# Fitting a nanobody to arginines and hydrophobic patches

An arginine asks two things of a binding partner: its charged tip favors acids and hydrogen bonds, while its long stem can lie against hydrocarbon. This site, on a secreted protein from Actinomycetes, mixed several arginines with hydrophobic side chains and the exposed edge of a strand. The binder, a nanobody, had to accommodate them all.

Target sequence: MTRLVNLAPVGRSGQPARGWTVDGHDDDPDAPIDCGDTSRADPSPAAVSGDIYYCSPSAAGADACWPTPQARRMLCLRDPYSATLAALTAQSLVARVSPPRNPVPLGLDLANGDRCRLRDGGAWGSPQNHPDYVGYYSCGPRDIVWAPQNSPTGGIDRTSRRWTVLVGDVTGPLATVPVTTADFVATAP

Starting nanobody: QVQLQESGGGLVQAGGSLRLSCAVSGSTLDLYVVGWYRQAPGKQREFVASIWPNGFTEYRDSVKGRFTISRDNAKNTVYLQMNSLKPEDTAVYYCNALQFVTRDSDEDYDYWGQGTQVTVSS

Predicted complex (target, then binder):
Amino acid sequence: MTRLVNLAPVGRSGQPARGWTVDGHDDDPDAPIDCGDTSRADPSPAAVSGDIYYCSPSAAGADACWPTPQARRMLCLRDPYSATLAALTAQSLVARVSPPRNPVPLGLDLANGDRCRLRDGGAWGSPQNHPDYVGYYSCGPRDIVWAPQNSPTGGIDRTSRRWTVLVGDVTGPLATVPVTTADFVATAP
Amino acid sequence: QVQLQESGGGLVQAGGSLRLSCAVSGSTLDLYVVGWYRQAPGKQREFVASIWPNGFTEYRDSVKGRFTISRDNAKNTVYLQMNSLKPEDTAVYYCNALQFVTRDSDEDYDYWGQGTQVTVSS
Repeated sequence: MTRLVNLAPVGRSGQPARGWTVDGHDDDPDAPIDCGDTSRADPSPAAVSGDIYYCSPSAAGADACWPTPQARRMLCLRDPYSATLAALTAQSLVARVSPPRNPVPLGLDLANGDRCRLRDGGAWGSPQNHPDYVGYYSCGPRDIVWAPQNSPTGGIDRTSRRWTVLVGDVTGPLATVPVTTADFVATAP
Repeated sequence: QVQLQESGGGLVQAGGSLRLSCAVSGSTLDLYVVGWYRQAPGKQREFVASIWPNGFTEYRDSVKGRFTISRDNAKNTVYLQMNSLKPEDTAVYYCNALQFVTRDSDEDYDYWGQGTQVTVSS
């Protein structure tokens, strides 16, 4: 059966939870990340709690960032499989946000041993013989989770309690693989 | 301990309606993804509908527009309103409560009711 995990690296006070480290190496105050502003901000696609943000561009920001008491300072989870938060400067203070209506996991553990990371909008093209498929997750050097465009579940088949994804190289073939763990993000109590 | 008790199954004519209930005890239901699954004889158990802590609902395509999942937090109960029933909806219906856990947890996270029979006659 697929197990749902909440990654909760930051508490309600904006402080890292026990076991999480903060790394400021990638912060560039002259090129701050865009988490929205006081009029509008977008929730993390993986959030099951409020006030967890998507911050663009995805190469500099992250799909999950938490505000801190220090204005415009965000703690961002770039890798669901690390215990490290990136401390980054945001362009603005941000409006409050609710979780998305359709949360999708930030990370997937697959039954074949792969670990997959959400890459919505990745530039993979389409797999051979499936021009209508797009990628949703990166599962190692060449393996990608594929599904038709506009999947409301991030390319995950949820028609049973054992979720599955369609995985393979862009050159094929594709295989159906069970999801053992699906990681969402929340705020620590 | 979390326990689920289903009710509301029975025999109904095609085109009719039933409302299933899943009463949750031992915890508050708004901490769980609560879902309905069904199993016909000789078939695998399949997803029907779910409701998430944030109120997000999801439906199997074949039941969209006919079934509605809802919850009443005060009664700690989830409902499945089933309208326009068809013979192919005949199955044992199971309530499931799915808990979010931490990555290294070895706690139980997946709780099932005993099931309630729904039979739709033509």

Structures and outcomes alike were computed, so every effect on binding is a prediction. Residues are numbered sequentially along each chain, without an antibody numbering scheme. A script chose the mutations, all in the binder. Each mutant was compared with the parent sequence, the best design up to that point, and replaced it only by outperforming it.

## CDR3 and the rim of CDR2

The first mutation, p.Leu98Met, changed a CDR3 leucine that rested against the target's Leu4 and Arg161. In this binder, it was predicted to boost binding, and the mutant became the parent sequence. Methionine kept the same partners, so the contacts did not explain the gain, though a flexible, unbranched chain may have fitted between them more comfortably.

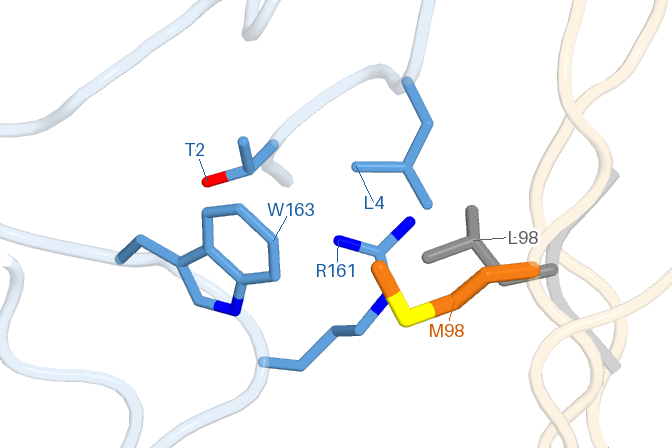
Binder p.Leu98Met near target Thr2, Leu4, Arg161 and Trp163, with the old side chain gray, the new one orange and the target's residues blue. In every panel, a dashed line is a polar contact in that particular model; the discussion ignores those that don't recur across predictions.

Next, p.Phe56Tyr was paired with p.Asp108Glu. Phe56, in CDR2, lay against the target's Arg101 and Asn102, while Asp108 had no steady contact. The mutant's computed affinity was higher than the parent sequence's, and both mutations were carried forward. The contacts stayed the same. Tyrosine's hydroxyl might suit these polar neighbors, but neither mutation could be credited alone.

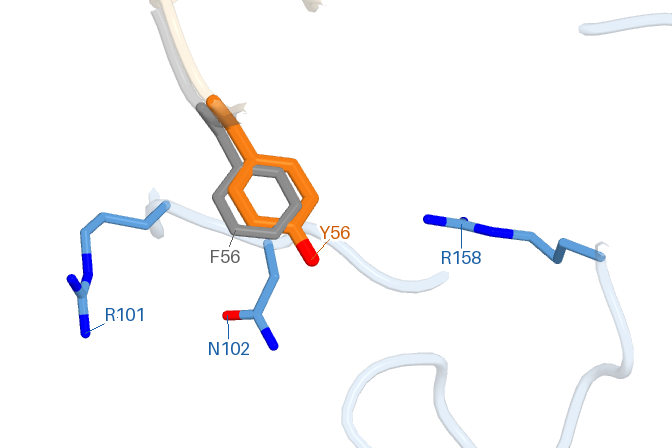
Binder p.Phe56Tyr near target Arg101, Asn102 and Arg158.

Then p.Tyr56Leu removed the ring lying against the target's Arg101 and Asn102. With it, the modeled binder held the target less firmly. Leucine reached both residues, but a broad, flat ring probably covered them better than a branched aliphatic chain.

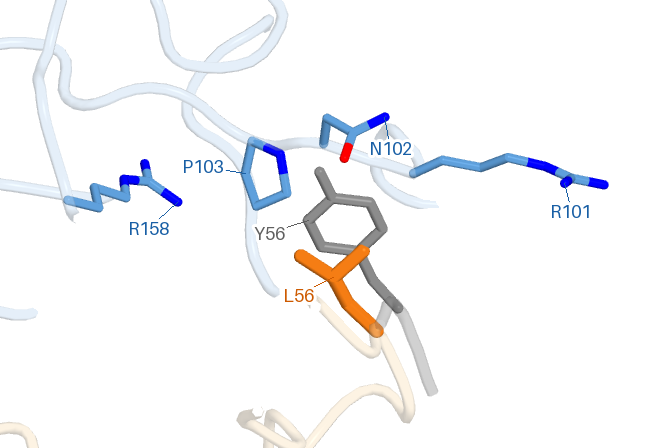
Binder p.Tyr56Leu near target Arg101, Asn102, Pro103 and Arg158.

The same tyrosine changed in p.Tyr56His, alongside p.Thr102Asp and p.Asp110Trp. In CDR3, Thr102 grazed the target's Arg3, Val5 and Asn6, and Asp110 formed a salt bridge with its Arg161. The combination sharply reduced predicted binding, and no reliable complex emerged. Trading a charge pair for a bulky ring was one plausible cause.

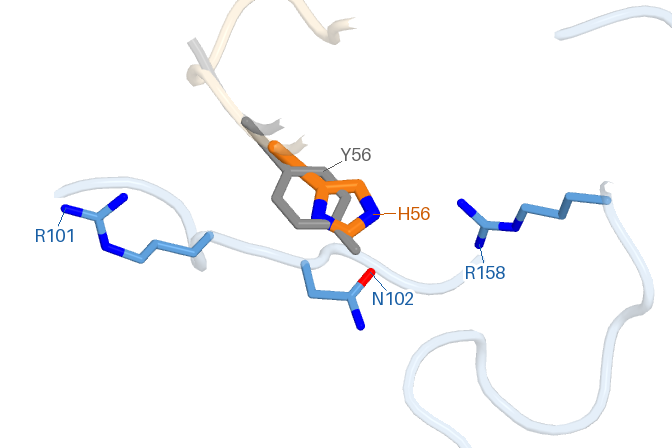
Binder p.Tyr56His near target Arg101, Asn102 and Arg158.

## The rings around the target's Phe184

Another mutant combined p.Trp52Gly with p.Ser105Glu. Trp52, in CDR2, leaned on the target's Pro103 and Phe184, whereas Ser105 only brushed its Arg3. Modeled affinity was far lower than the parent sequence's, and the binder's placement became uncertain. Losing the whole indole probably left a hydrophobic patch uncovered, although the glutamate may have contributed.

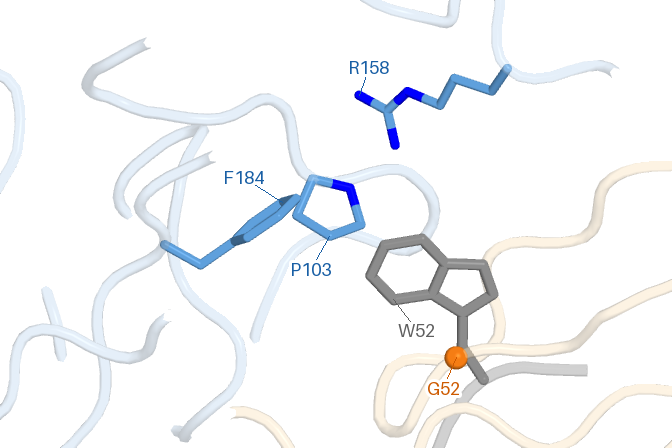
Binder p.Trp52Gly near target Pro103, Arg158 and Phe184.

Phe100, in CDR3, nestled among the target's Leu4, Asn6, Val48 and Phe184. It changed in p.Phe100Leu, together with p.Tyr56Phe beside target Arg101 and Asn102, and p.Ser105Pro near target Arg3. With these, the binder was predicted to hold the target much less firmly, without a dependable orientation. Leucine may have underfilled the ring's space, or proline may have distorted the loop.

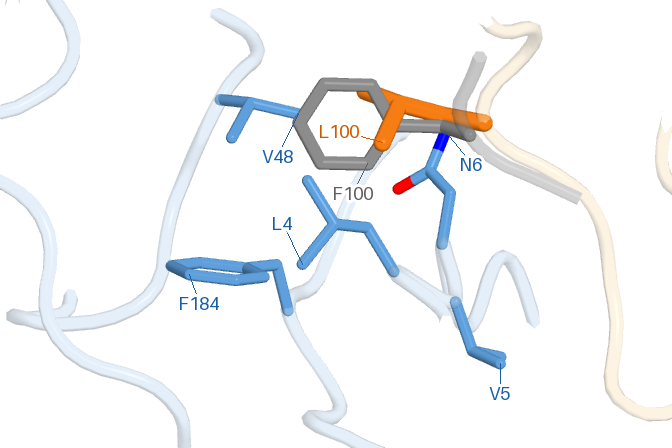
Binder p.Phe100Leu near target Leu4, Val5, Asn6, Val48 and Phe184.

The same ring was replaced in p.Phe100Val, joined by p.Asn96Asp and p.Tyr109His. Asn96 skimmed the target's Arg161, and Tyr109 lay along its Arg3. In this binder, the trio greatly reduced computed binding and left the complex unresolved. Valine could have been too short for the hydrophobic patch, but its effect was not isolated.

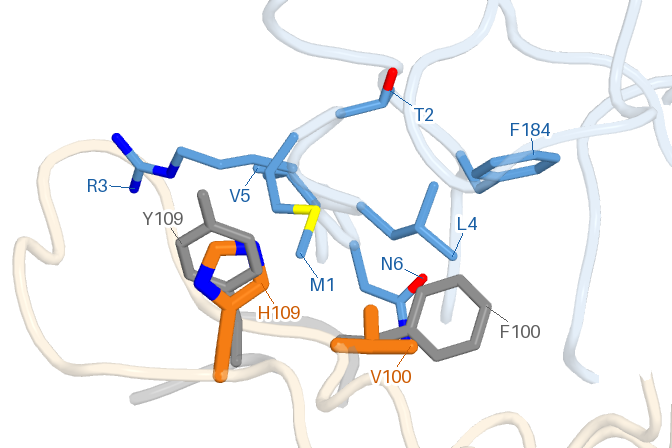
Binder p.Phe100Val and p.Tyr109His near target Met1 through Asn6 and Phe184.

Both rings flanking the target's Phe184 changed in p.Trp52Asp and p.Phe100Met, while p.Glu58Gln altered CDR2's salt-bridge partner for target Arg158. Predicted affinity fell far below the parent sequence's, with no trustworthy binding geometry. Removing aromatic surface and a charge pair together offered several possible explanations.

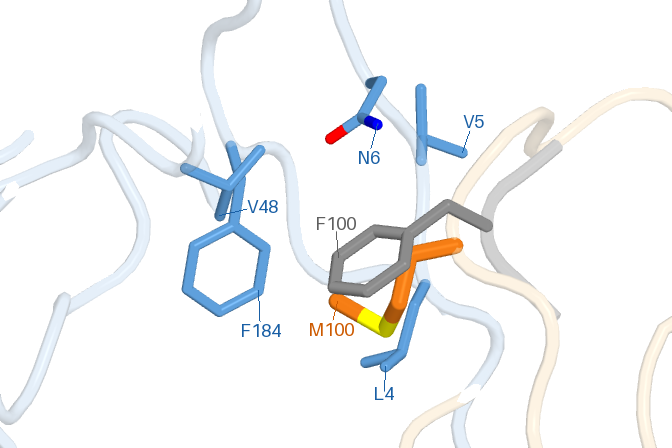
Binder p.Phe100Met, overlaid on the parent sequence's pose, near target Leu4, Val5, Asn6, Val48 and Phe184.

## Along the target's N-terminal strand

The pair p.Val33Ile and p.Val101Tyr enlarged two valines. Val33, in CDR1, lightly touched the target's Leu4. Val101, in CDR3, contacted its Arg3 and made backbone hydrogen bonds with its Leu4 and Asn6. The modeled mutant held the target far less firmly.

Both new residues kept those contacts, and binder Ser105 gained a backbone hydrogen bond to target Arg3. However, binder Arg103 lost its own bond to Arg3 and its contact with target Tyr81, and binder Tyr109 left Arg3. The extra bulk may have displaced the rest of CDR3.

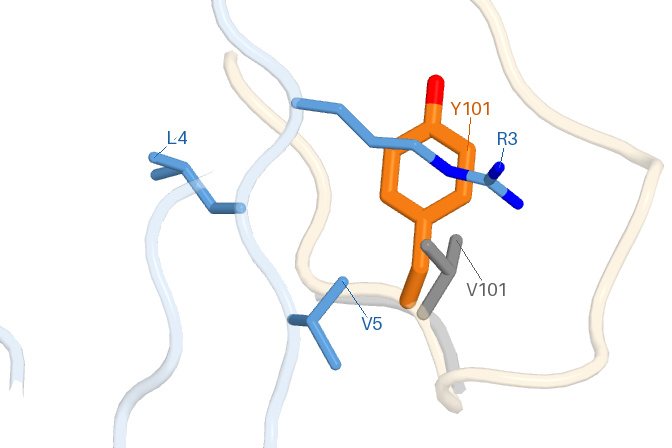
Binder p.Val101Tyr near target Arg3, Leu4 and Val5.

Next came p.Asn96Phe, p.Thr102Asn and p.Ser105Asn, at positions with only glancing contacts: Asn96 with the target's Arg161, and the others with its N-terminal strand. Together they were predicted to reduce binding severely. Phe96 found no steady partner and Asn102 stayed peripheral, but Asn105's backbone bonded to target Arg3 and binder Tyr37 bonded to the backbone of target Arg161. These contacts did not account for the loss.

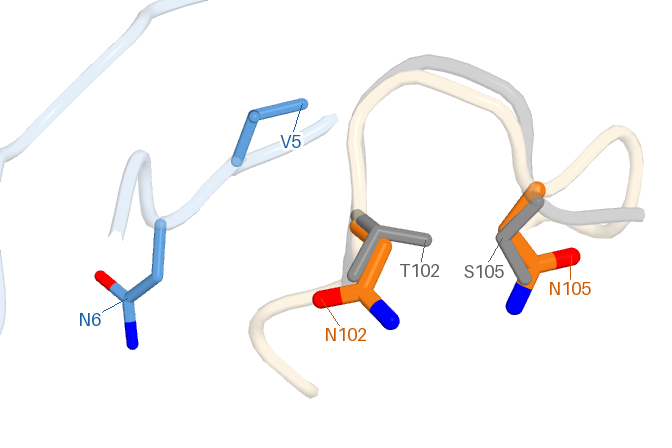
Binder p.Thr102Asn and p.Ser105Asn near target Val5 and Asn6.

## Facing the target's arginines

On its own, p.Glu58Gln neutralized the side chain that formed a salt bridge with the target's Arg158. Computed affinity was much lower than the parent sequence's. Gln58 merely grazed target Thr153 and Arg158, and small contact gains in CDR3 did not compensate. Because glutamine is nearly the same shape as glutamate, the missing charge was the likely cause.

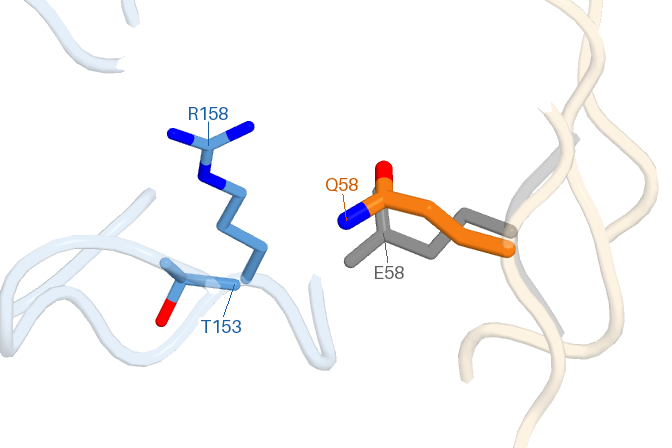
Binder p.Glu58Gln near target Thr153 and Arg158.

The mutations p.Asn96Ser and p.Ser105Asn revisited the light contacts with the target's Arg161 and Arg3, respectively. With them, the binder's predicted hold was far weaker. Yet Ser96 hydrogen-bonded to Arg161, Asn105's backbone bonded to Arg3, and binder Trp52 reached target Arg158 and Trp163. Binder Arg103 did lose its backbone bond to Arg3, but the size of the drop remained unexplained.

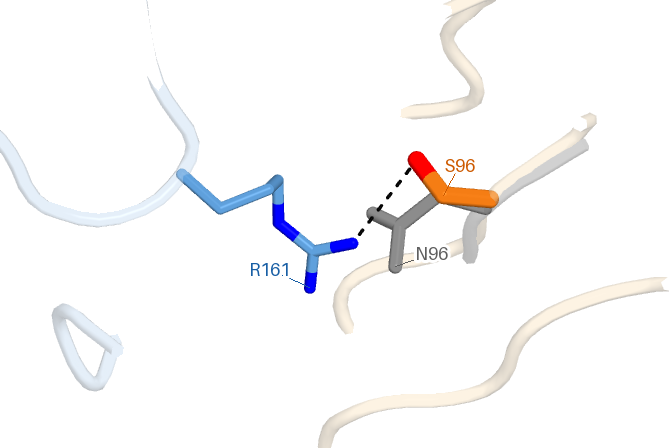
Binder p.Asn96Ser near target Arg161.

The following mutant carried p.Asn54Gly, p.Asp106Glu and p.Tyr109Asp. Asn54, in CDR2, hydrogen-bonded to the backbone of the target's Pro100, Asp106 had no lasting partner, and Tyr109 rested on target Arg3. In this binder, the set boosted modeled binding, and all three entered the parent sequence.

Asp109 stayed against Arg3 and added a salt bridge, while Glu106 remained free. The backbones of binder Gly54 and Gly55 bonded to target Arg101, and Trp52 reached target Arg158 and Trp163, although framework Phe47 lost its backbone bond to target Thr159. Charge pairing and a more pliable CDR2 turn could both have helped.

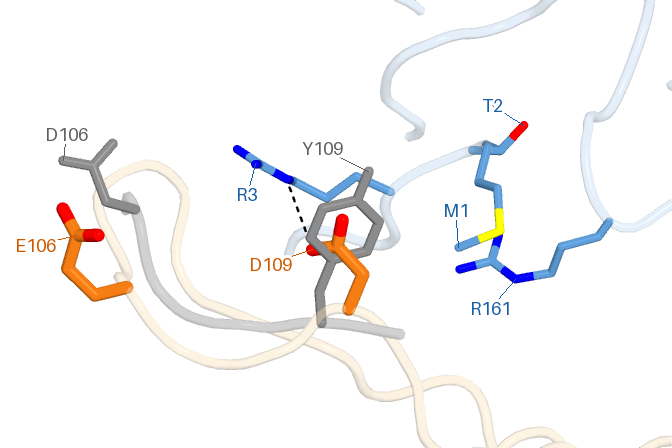
Binder p.Tyr109Asp and p.Asp106Glu near target Met1, Thr2, Arg3 and Arg161.

## Across CDR2 and the base of CDR3

Small or flexible polar residues arrived with p.Tyr56Thr and p.Met98Gln. Tyr56 covered the target's Arg101 and Asn102, and Met98 by then touched its Leu4, Arg161 and Trp163. The mutant's expected affinity was far below the parent sequence's.

Thr56 hydrogen-bonded to the backbone of target Arg101, and Gln98 to target Arg161 and the backbone of Thr2. But contacts with target Asn102 and Trp163 disappeared, as did the bonds from binder Gly54 and Gly55. The new hydrogen bonds apparently could not repay the lost packing and backbone contacts.

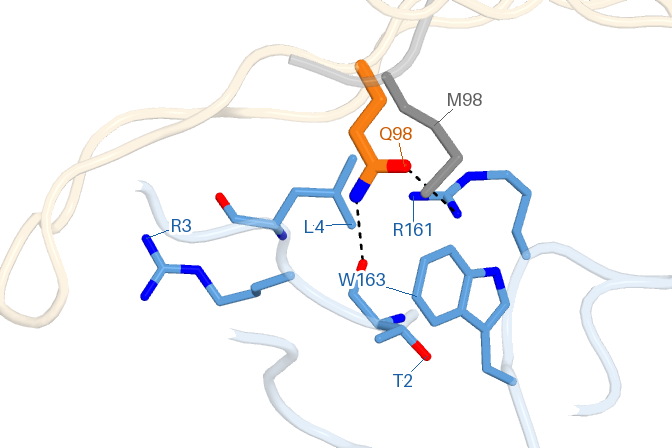
Binder p.Met98Gln near target Thr2, Arg3, Leu4, Arg161 and Trp163.

Then p.Tyr56Phe accompanied p.Glu58Thr and p.Asp110Glu, altering the ring beside target Arg101 and Asn102 and the acids paired with target Arg158 and Arg161. The modeled binder held the target much less firmly. Glu110 preserved its salt bridge, Phe56 shifted from Arg101 toward target Pro152 and Thr153, and Thr58 scarcely reached Arg158. Losing the charge at position 58 probably hurt, as it had with glutamine.

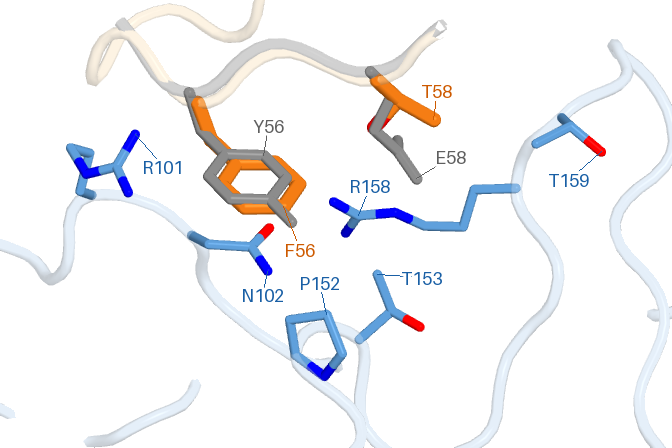
Binder p.Tyr56Phe and p.Glu58Thr near target Arg101, Asn102, Pro152, Thr153, Arg158 and Thr159.

Another trio comprised p.Gly55Thr, p.Glu58Lys and p.Phe100Tyr. Gly55's backbone bonded to the target's Arg101, Glu58 paired with its Arg158, and Phe100 occupied the patch around its Leu4 and Phe184. These mutations strongly reduced predicted binding, and no convincing complex formed. Lysine facing arginine was likely repulsive, so tyrosine's own effect remained unknown.

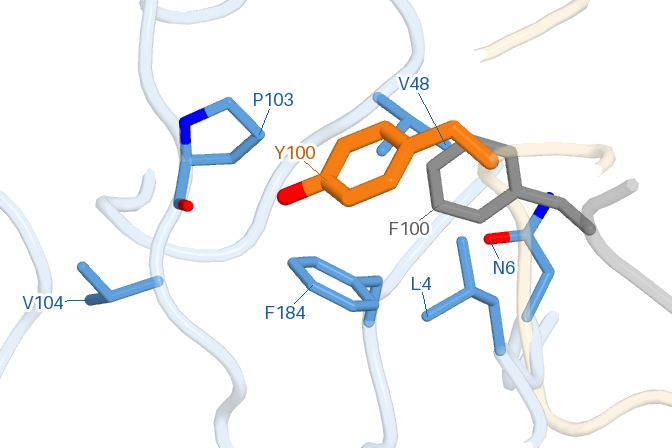
Binder p.Phe100Tyr, overlaid on the parent sequence's pose, near target Leu4, Asn6, Val48, Pro103, Val104 and Phe184.

The single mutation p.Asn96Trp replaced a residue that just brushed the target's Arg161. Computed affinity was lower than the parent sequence's. Trp96 made no steady contact, and although binder Tyr37 gained a bond to Arg161's backbone, binder Met98 lost touch with target Arg161 and Trp163. The large ring may have disturbed its neighbor's fit.

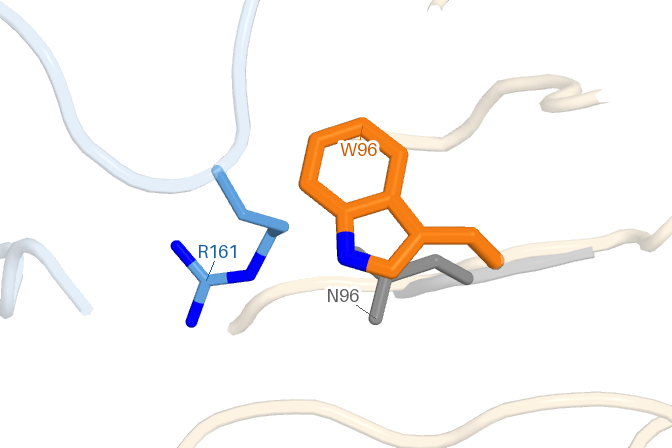
Binder p.Asn96Trp near target Arg161.

The mutations p.Tyr56His, p.Met98Thr and p.Phe100Val shrank the side chains facing the target's Arg101 and Asn102, its Leu4, Arg161 and Trp163, and the patch around its Phe184. With them, the binder was predicted to hold the target far less firmly and could not be placed reliably. The combined loss of packing surface was a plausible reason.

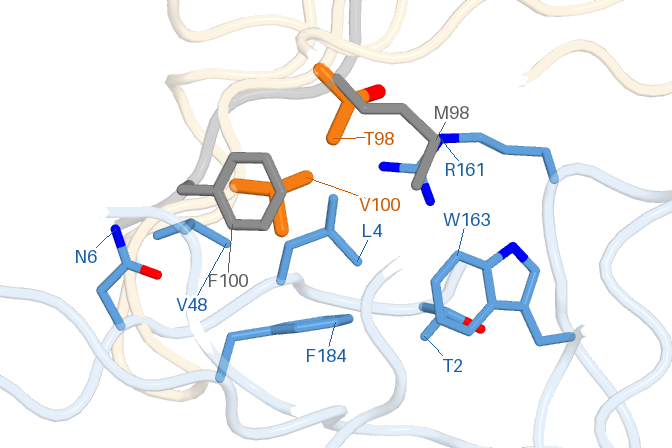
Binder p.Phe100Val and p.Met98Thr, overlaid on the parent sequence's pose, near target Thr2, Leu4, Asn6, Val48, Arg161, Trp163 and Phe184.

## What this target wants from a binder

The best design carried p.Asn54Gly, p.Phe56Tyr, p.Leu98Met, p.Asp106Glu, p.Asp108Glu and p.Tyr109Asp. Its interface was modeled with confidence, and its predicted binding was far better than the starting nanobody's.

Final nanobody: QVQLQESGGGLVQAGGSLRLSCAVSGSTLDLYVVGWYRQAPGKQREFVASIWPGGYTEYRDSVKGRFTISRDNAKNTVYLQMNSLKPEDTAVYYCNAMQFVTRDSEEEDDYWGQGTQVTVSS

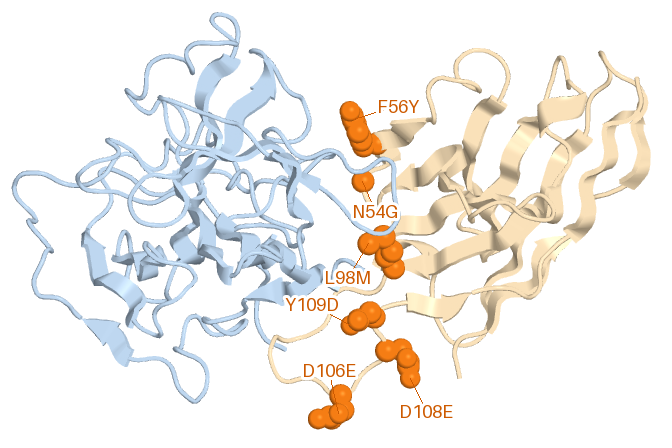
The final complex, with the target pale blue, the binder pale orange and side chains that differ from the start as orange spheres.

The predictions favored acids facing the target's arginines. The clearest case was binder Glu58 opposite Arg158, with Asp109 opposite Arg3 and Asp110 opposite Arg161 supported less directly. Binder Arg103 supplied the reverse pairing, with target Asp183.

They also favored substantial packing: Met98 against the target's Leu4, Arg161 and Trp163, and a tyrosine ring at position 56 over its Arg101 and Asn102. Binder Trp52 and Phe100 covered the patch around target Phe184, and every mutant that replaced either fared badly, though always with other mutations present. Backbone hydrogen bonds completed the interface, from binder Val101 to the target's N-terminal strand and from Gly54 and Gly55 to its Arg101.

The predictions argued against removing the charge at binder position 58, shrinking the main packing residues, or adding bulk at position 96 and possibly 101. Extra hydrogen bonds alone were a poor guide, since several mutants gained them and still lost predicted affinity.